The target is human lymphocyte antigen 6H.

Target sequence: LWCQDCTLTTNSSHCTPKQCQPSDTVCASVRITDPSSSRKDHSVNKMCASSCDFVKRHFFSDYLMGFINSGILKVDVDCCEKDLCNGAAG

Starting minibinder: PPYTLRDAGVDAEEVKQRLIEEEGYSESDAQVLVNSINTWAQIAYRLKKRGISEKEKERKINILKKERDKNGSLYYEYQYIAFAKVLLSN

The predicted pose of the binder on its target:
């Protein structure tokens, strides 16, 4: 499995293909948006992961989001299972 | 660029290696955890920028402190550290 890999990028051209570990099952894309910004500023993490549930569990639970984030950042997790599928859409 | 763990005084590569060596995560899943901790630093930065009260800062920090105490893992330890350091910084 191959995935796009980048950390907290605002420019997807900085993402590079990475061969995942044998145990990885998904490519993930995590978009973080500041809805209060006039430009809707955002950043993206793209990565290999063992499962989508692992990514979702560690990028926010509904419990902590209710107490801490309070709409400060919007977090969207998308997973897919084909080579480099977490690229392109933006 | 987005606010990072280095801005919180946290060495992202050191955290990643500790997750691999001490808790047995794969390199990919350790990177997922580091990216998540980085997001918590960004939440804290934006909360500080909005100027929340000292009482609200204490309340939010205590929520993460309780998660750290309940779970006892490196992820929750660094989640708490990154969030608190950023939120309480001058």

All structures and binding effects here are computed, and only experiments could confirm them.

We begin with three binder substitutions: aspartate 29 to leucine, threonine 39 to tyrosine and leucine 47 to phenylalanine. The change is predicted to hurt binding. Both new rings reach more of the target, but Leu29 cannot keep the hydrogen bonds to target Ser50, and binder Glu27 loses its salt bridge to target Lys18. Those polar losses may outweigh the added packing. The starting design remains the template, our best so far.

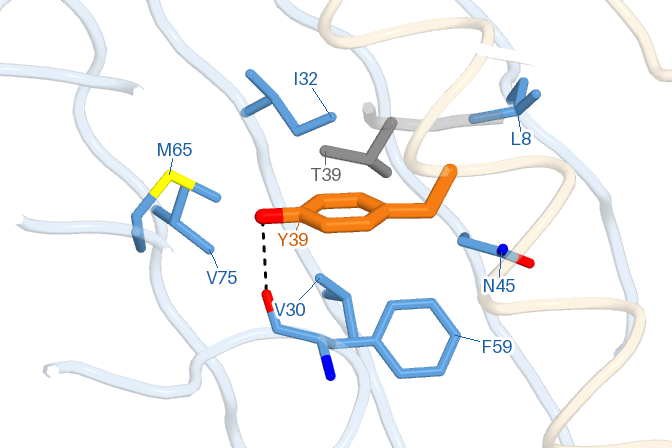
Threonine 39 to tyrosine, with the old side chain gray, the new one orange, and target residues including Ile32 and Phe59 blue. Only one of the repeated predictions is pictured each time, with dashes for its possible hydrogen bonds; the text goes by what most predictions agree on, which may be fewer bonds.

Next come serine 36 to glutamine, tryptophan 40 to isoleucine, lysine 60 to tyrosine and tyrosine 75 to phenylalanine. The computed consequence is preserved binding. Gln36 gives up a hydrogen bond to the backbone of target His58 but reaches target Leu64, which the smaller Ile40 only grazes. We keep the template.

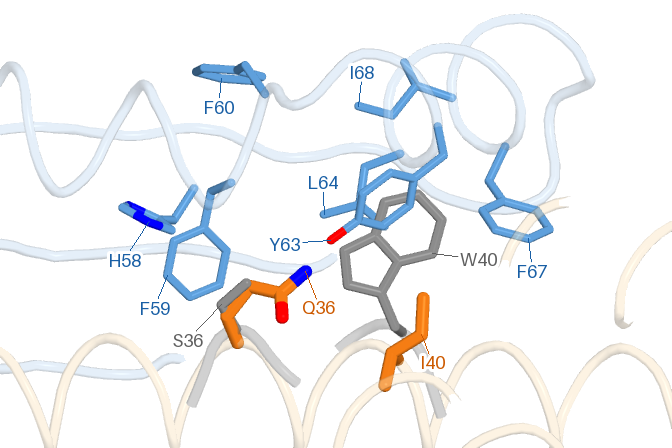
Serine 36 to glutamine and tryptophan 40 to isoleucine, near target His58, Phe59 and Leu64.

If we introduce leucine 33 to glutamine and leucine 64 to asparagine, the predicted verdict is no change. Gln33 lies against target Phe54 and His58 as leucine did, so this position seems to accept a polar tip. Binder Asn64 trades hydrophobic contacts for a hydrogen bond to target Tyr63. Neither is kept.

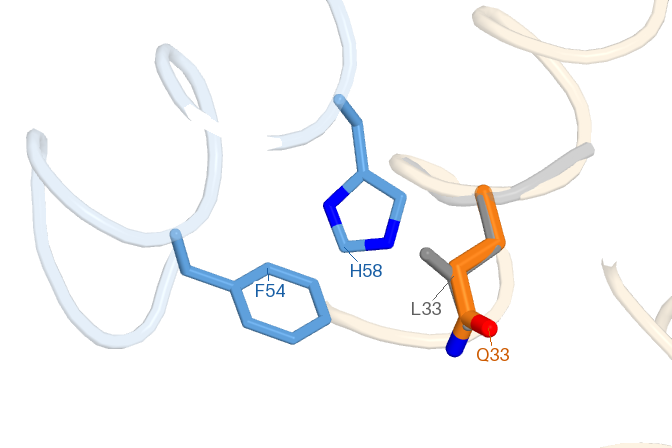
Leucine 33 to glutamine, beside target Phe54 and His58.

With asparagine 35 to histidine and asparagine 38 to phenylalanine installed, we expect an equivalent binder. His35 adds contact with target Thr7 and Met47, while Phe38, despite its size, merely brushes target Leu8. The template stands.

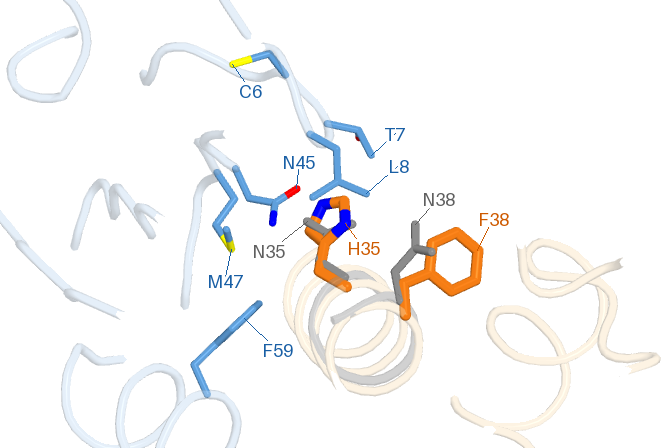
Asparagine 35 to histidine and asparagine 38 to phenylalanine, with target Thr7, Leu8 and Met47.

Now take serine 36 to tyrosine, tryptophan 40 to isoleucine, arginine 46 to lysine and tyrosine 75 to phenylalanine. This change is neutral for modelled binding. Lys46 retains the positive charge and the salt bridge to target Asp34, and Tyr36 exchanges a hydrogen bond for packing, much as glutamine did. Nothing carries forward.

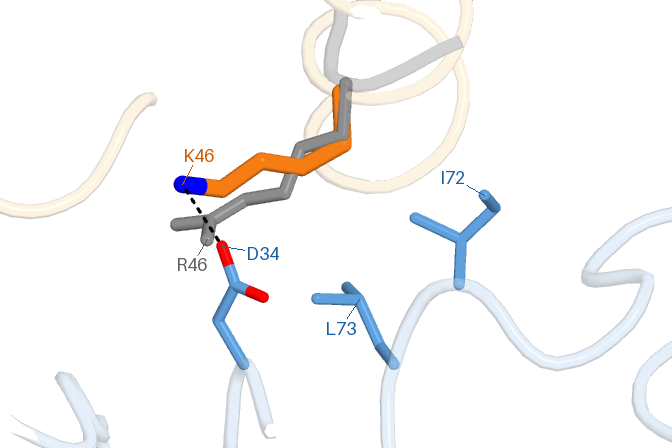
Arginine 46 to lysine, beside target Asp34, Ile72 and Leu73.

Our next candidate combines serine 28 to threonine, aspartate 29 to leucine and tyrosine 75 to serine. The predicted consequence is greatly weakened binding. In the template, Ser28 and Asp29 hydrogen-bond to target Asp24 and Ser50 respectively, and Tyr75 rests on target His58. The candidate cannot be placed reliably on the target, so disruption of those contacts is only an inference.

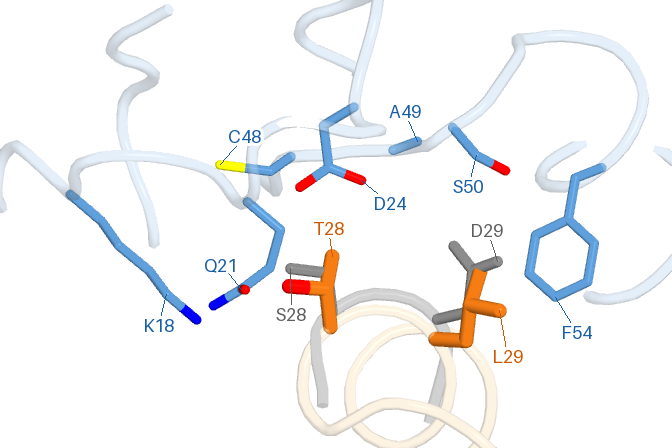
Serine 28 to threonine and aspartate 29 to leucine, near target Asp24, Ser50 and Phe54.

If the template instead receives tyrosine 25 to lysine, arginine 46 to methionine and tyrosine 75 to glutamine, computed binding stays about level. The binder shifts, Lys25 leaves target Phe54, and Gln75 hydrogen-bonds to target His58. Uncharged Met46 forfeits the salt bridge to target Asp34, which suggests that bridge is dispensable. The template is unchanged.

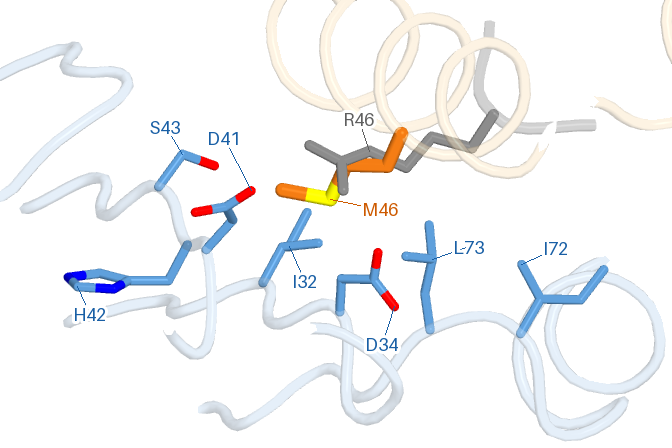
Arginine 46 to methionine, among target Ile32, Asp34, His42 and Leu73.

With serine 28 to leucine and isoleucine 43 to tyrosine installed, the prediction is a far inferior binder. No trustworthy arrangement of the complex emerges. Leucine cannot supply serine's hydrogen bond to target Asp24, and tyrosine might crowd target Leu73, so either substitution could be responsible.

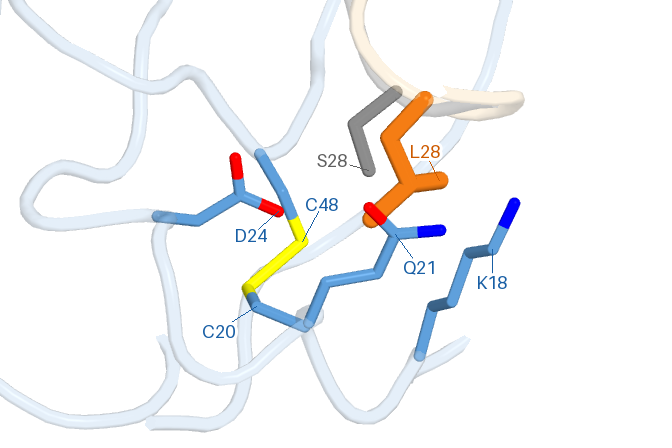
Serine 28 to leucine, near target Gln21, Asp24 and Cys48.

Changing asparagine 38 to tyrosine, glutamate 54 to lysine and tyrosine 75 to leucine is predicted to be neutral for binding. Tyr38 touches target Thr7 as well as Leu8, whereas Leu75 only skims target His58. Binder position 54 makes no lasting contact with either charge. We stay with the template.

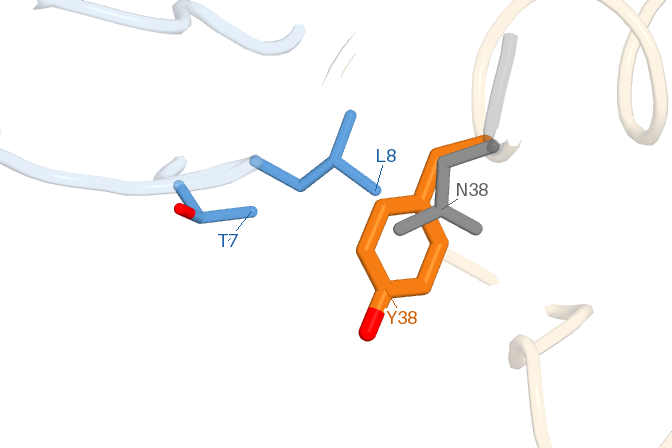
Asparagine 38 to tyrosine, beside target Thr7 and Leu8.

Consider serine 28 to valine with valine 32 to tyrosine. The modelled consequence is much weaker binding. The template's Val32 nestles against target Met47, Phe54 and Val55, where tyrosine may be too bulky, though we have no dependable structure to check. Every candidate replacing Ser28 has fared very badly, but always with other substitutions alongside.

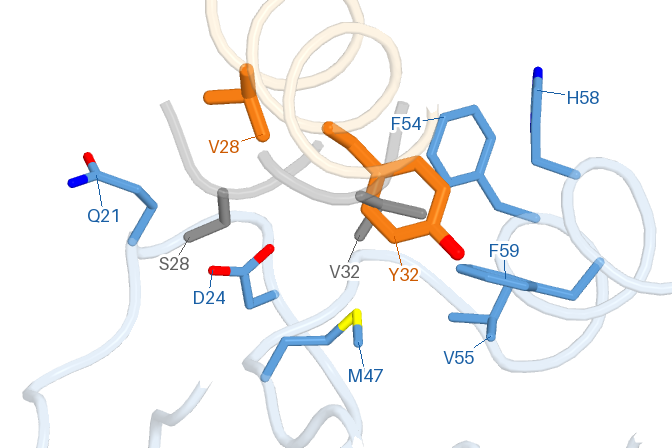
Valine 32 to tyrosine and serine 28 to valine, with target Asp24, Met47 and Phe54.

If we introduce arginine 50 to lysine, lysine 60 to tyrosine and leucine 64 to valine, the expected verdict for binding is no change. The binder repositions: Lys50 lets go of target Ile72, and Tyr60 meets target Phe67 in place of Ile68. This end of the interface appears adaptable, and we retain the template.

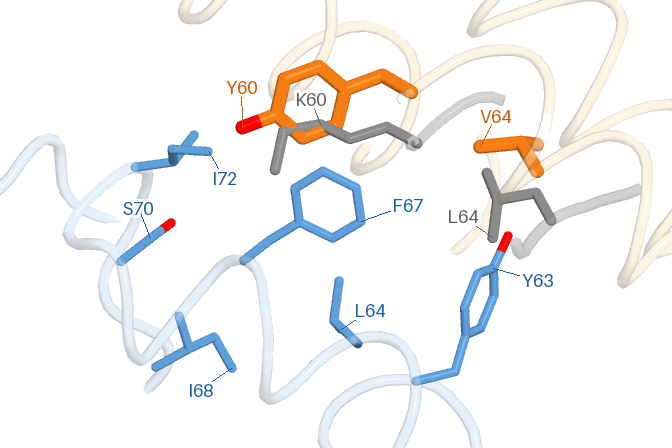
Lysine 60 to tyrosine and leucine 64 to valine, near target Tyr63, Phe67 and Ile68.

With proline 2 to phenylalanine, leucine 33 to serine and leucine 64 to tyrosine installed, the prediction is probably an inferior binder. Phe2 moves from target Leu8 to Thr10, His42 and Ser43, and Tyr64 settles on target Tyr63. Short Ser33 scarcely reaches target Phe54 and His58. Since glutamine was tolerated there, length may matter.

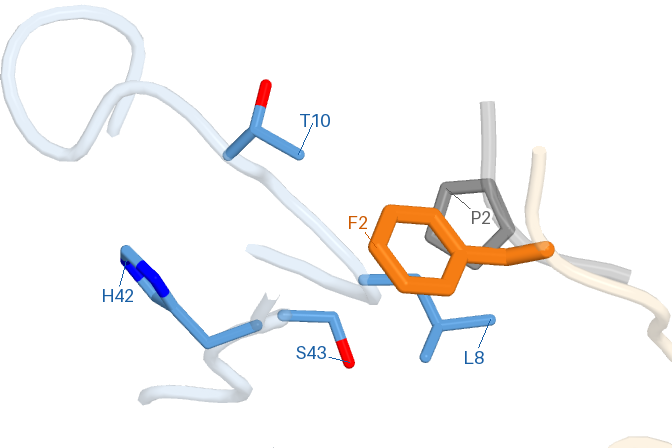
Proline 2 to phenylalanine, with target Leu8, Thr10, His42 and Ser43.

Now take leucine 33 to lysine and asparagine 38 to serine. The change helps predicted binding, and this candidate becomes the template. Lysine's long hydrocarbon stem preserves packing against target Phe54 and His58, while its amine adds a hydrogen bond to His58. Ser38 still touches target Leu8. Lysine offers a plausible explanation, although the pair is not separated here.

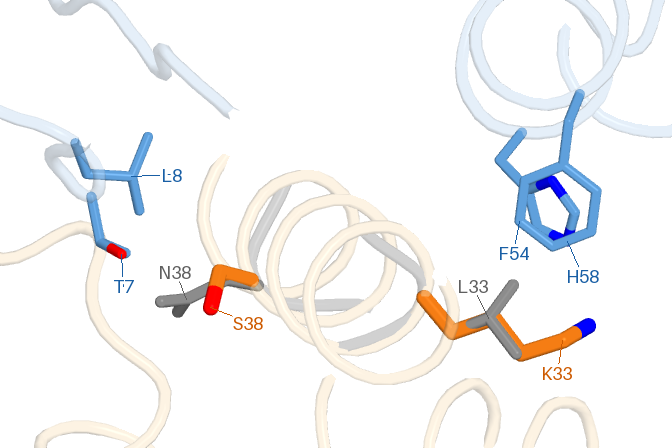
Leucine 33 to lysine and asparagine 38 to serine, with target Leu8, Phe54 and His58.

On that template come serine 38 to asparagine, tryptophan 40 to tyrosine and glutamate 67 to arginine. The computed consequence is slightly strengthened binding, and all three carry forward. Tyr40 stays aromatic, lying against target Tyr63 and Leu64, and adds a hydrogen bond to target Ser61. Arg67 loses glutamate's hydrogen bond to target Tyr63. The return of Asn38 suggests serine was not essential to the previous gain.

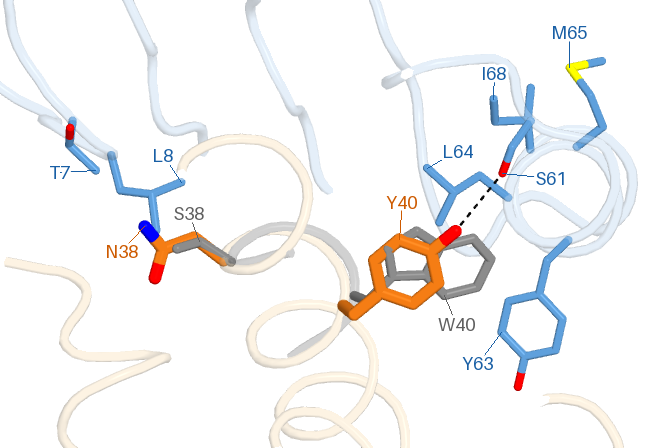
Tryptophan 40 to tyrosine and serine 38 to asparagine, with target Leu8, Ser61 and Tyr63.

If we add serine 36 to tyrosine, isoleucine 43 to valine, leucine 64 to isoleucine and arginine 67 to aspartate, the predicted verdict is impaired binding. Tyr36 now hydrogen-bonds to target Ser61, while binder Tyr40 loses that bond. Tyr36 was tolerated beside Ile40, so perhaps the two tyrosines compete. The smaller Val43 also loses touch with target Leu64. We discard this candidate.

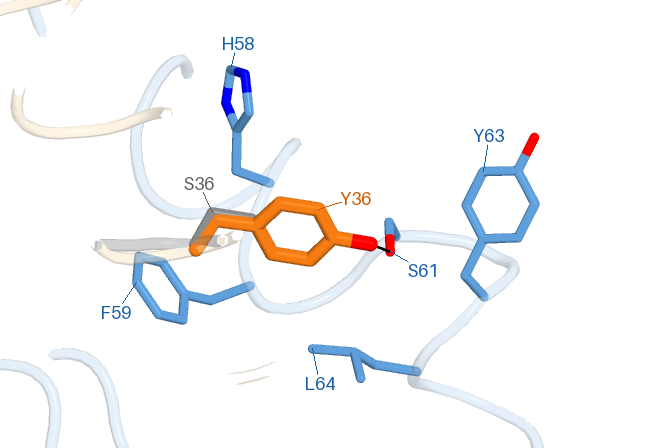
Serine 36 to tyrosine, near target His58, Phe59 and Ser61.

With serine 36 to alanine, isoleucine 37 to leucine, glutamine 42 to leucine and tyrosine 75 to phenylalanine installed, we expect a superior binder, and it becomes the template. Ala36 still fits against target His58 and Phe59, and Phe75 against His58. Yet positions 36 and 42 lose hydrogen bonds, and Leu37 has no stable target contact, so the contacts explain little. Alanine and leucine favor helices and may steady the binder's second helix.

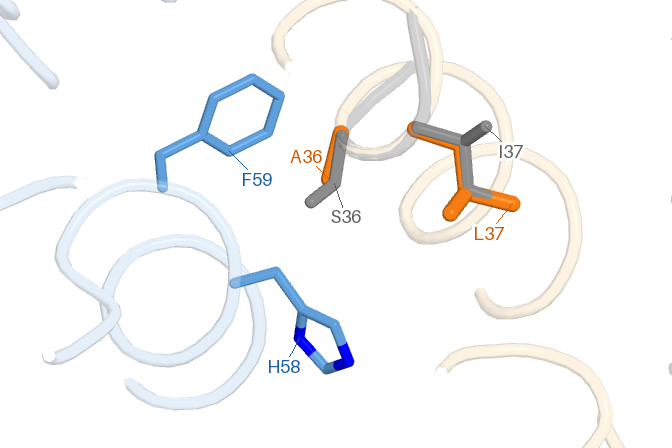
Serine 36 to alanine and isoleucine 37 to leucine, with target His58 and Phe59.

Next are lysine 33 to serine, asparagine 35 to valine and leucine 64 to isoleucine. This change severely hurts modelled binding. Ser33 loses the hydrogen bond to target His58 and most of lysine's packing, and Val35 cannot maintain the hydrogen bond to target Thr7. Ile64 still contacts target Tyr63, making the other two likelier causes. The template holds.

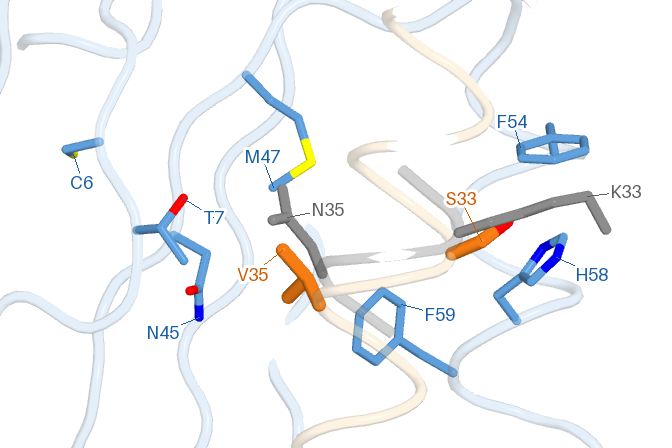
Asparagine 35 to valine and lysine 33 to serine, near target Thr7, Phe54 and His58.

Consider arginine 6 to tyrosine, lysine 33 to leucine, leucine 64 to valine and arginine 67 to glutamate. The predicted consequence is greatly weakened binding. Leu33 keeps the packing but lacks the hydrogen bond to target His58, again pointing to lysine's tip. However, binder Val64 and Tyr40 both part from target Tyr63, and Tyr40 loses its bond to target Ser61, so the damage may be shared.

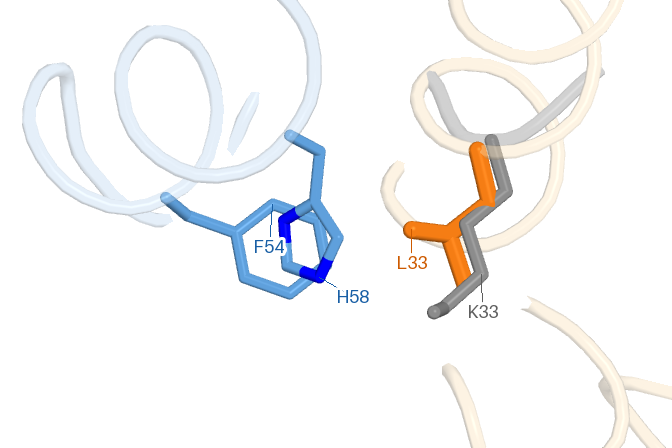
Lysine 33 to leucine, beside target Phe54 and His58.

The best design is therefore the template carrying Lys33, Ala36, Leu37, Tyr40, Leu42, Arg67 and Phe75. It is predicted to bind far better than the start, with a confidently modelled interface.

Its sequence: PPYTLRDAGVDAEEVKQRLIEEEGYSESDAQVKVNALNTYALIAYRLKKRGISEKEKERKINILKKRRDKNGSLFYEYQYIAFAKVLLSN

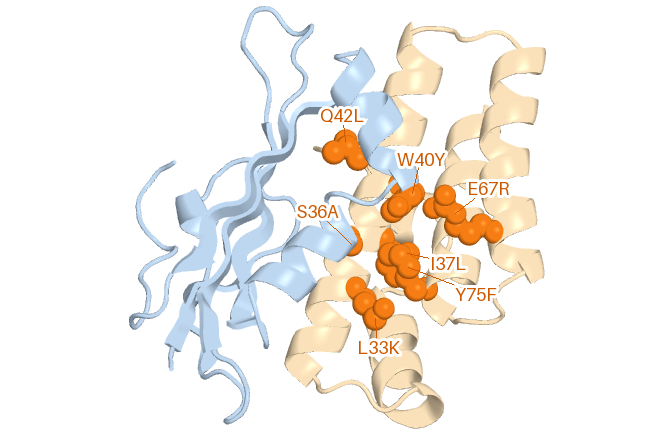
The whole final complex, with the target pale blue, the binder pale orange, and side chains that differ from the start as orange spheres.

So what does this target want? The predictions favor an interface carried by the binder's second helix. At its beginning, they favor small polar Ser28 and Asp29, hydrogen-bonding to target Asp24 and Ser50, and compact Val32 against target Met47, Phe54 and Val55. Binder position 33 does best with a long side chain that both packs and hydrogen-bonds at target His58. Further along, the favored set is Asn35 for target Thr7, small Ala36 for target His58 and Phe59, and Tyr40 for target Ser61 and Tyr63. Binder positions 38, 46, 50 and 60 appear more forgiving.

The predictions argue against replacing Ser28, putting leucine at 29, enlarging 32, shortening 33 or removing its polar tip, and pairing tyrosines at 36 and 40. Because every candidate combines substitutions, each of these preferences remains an inference.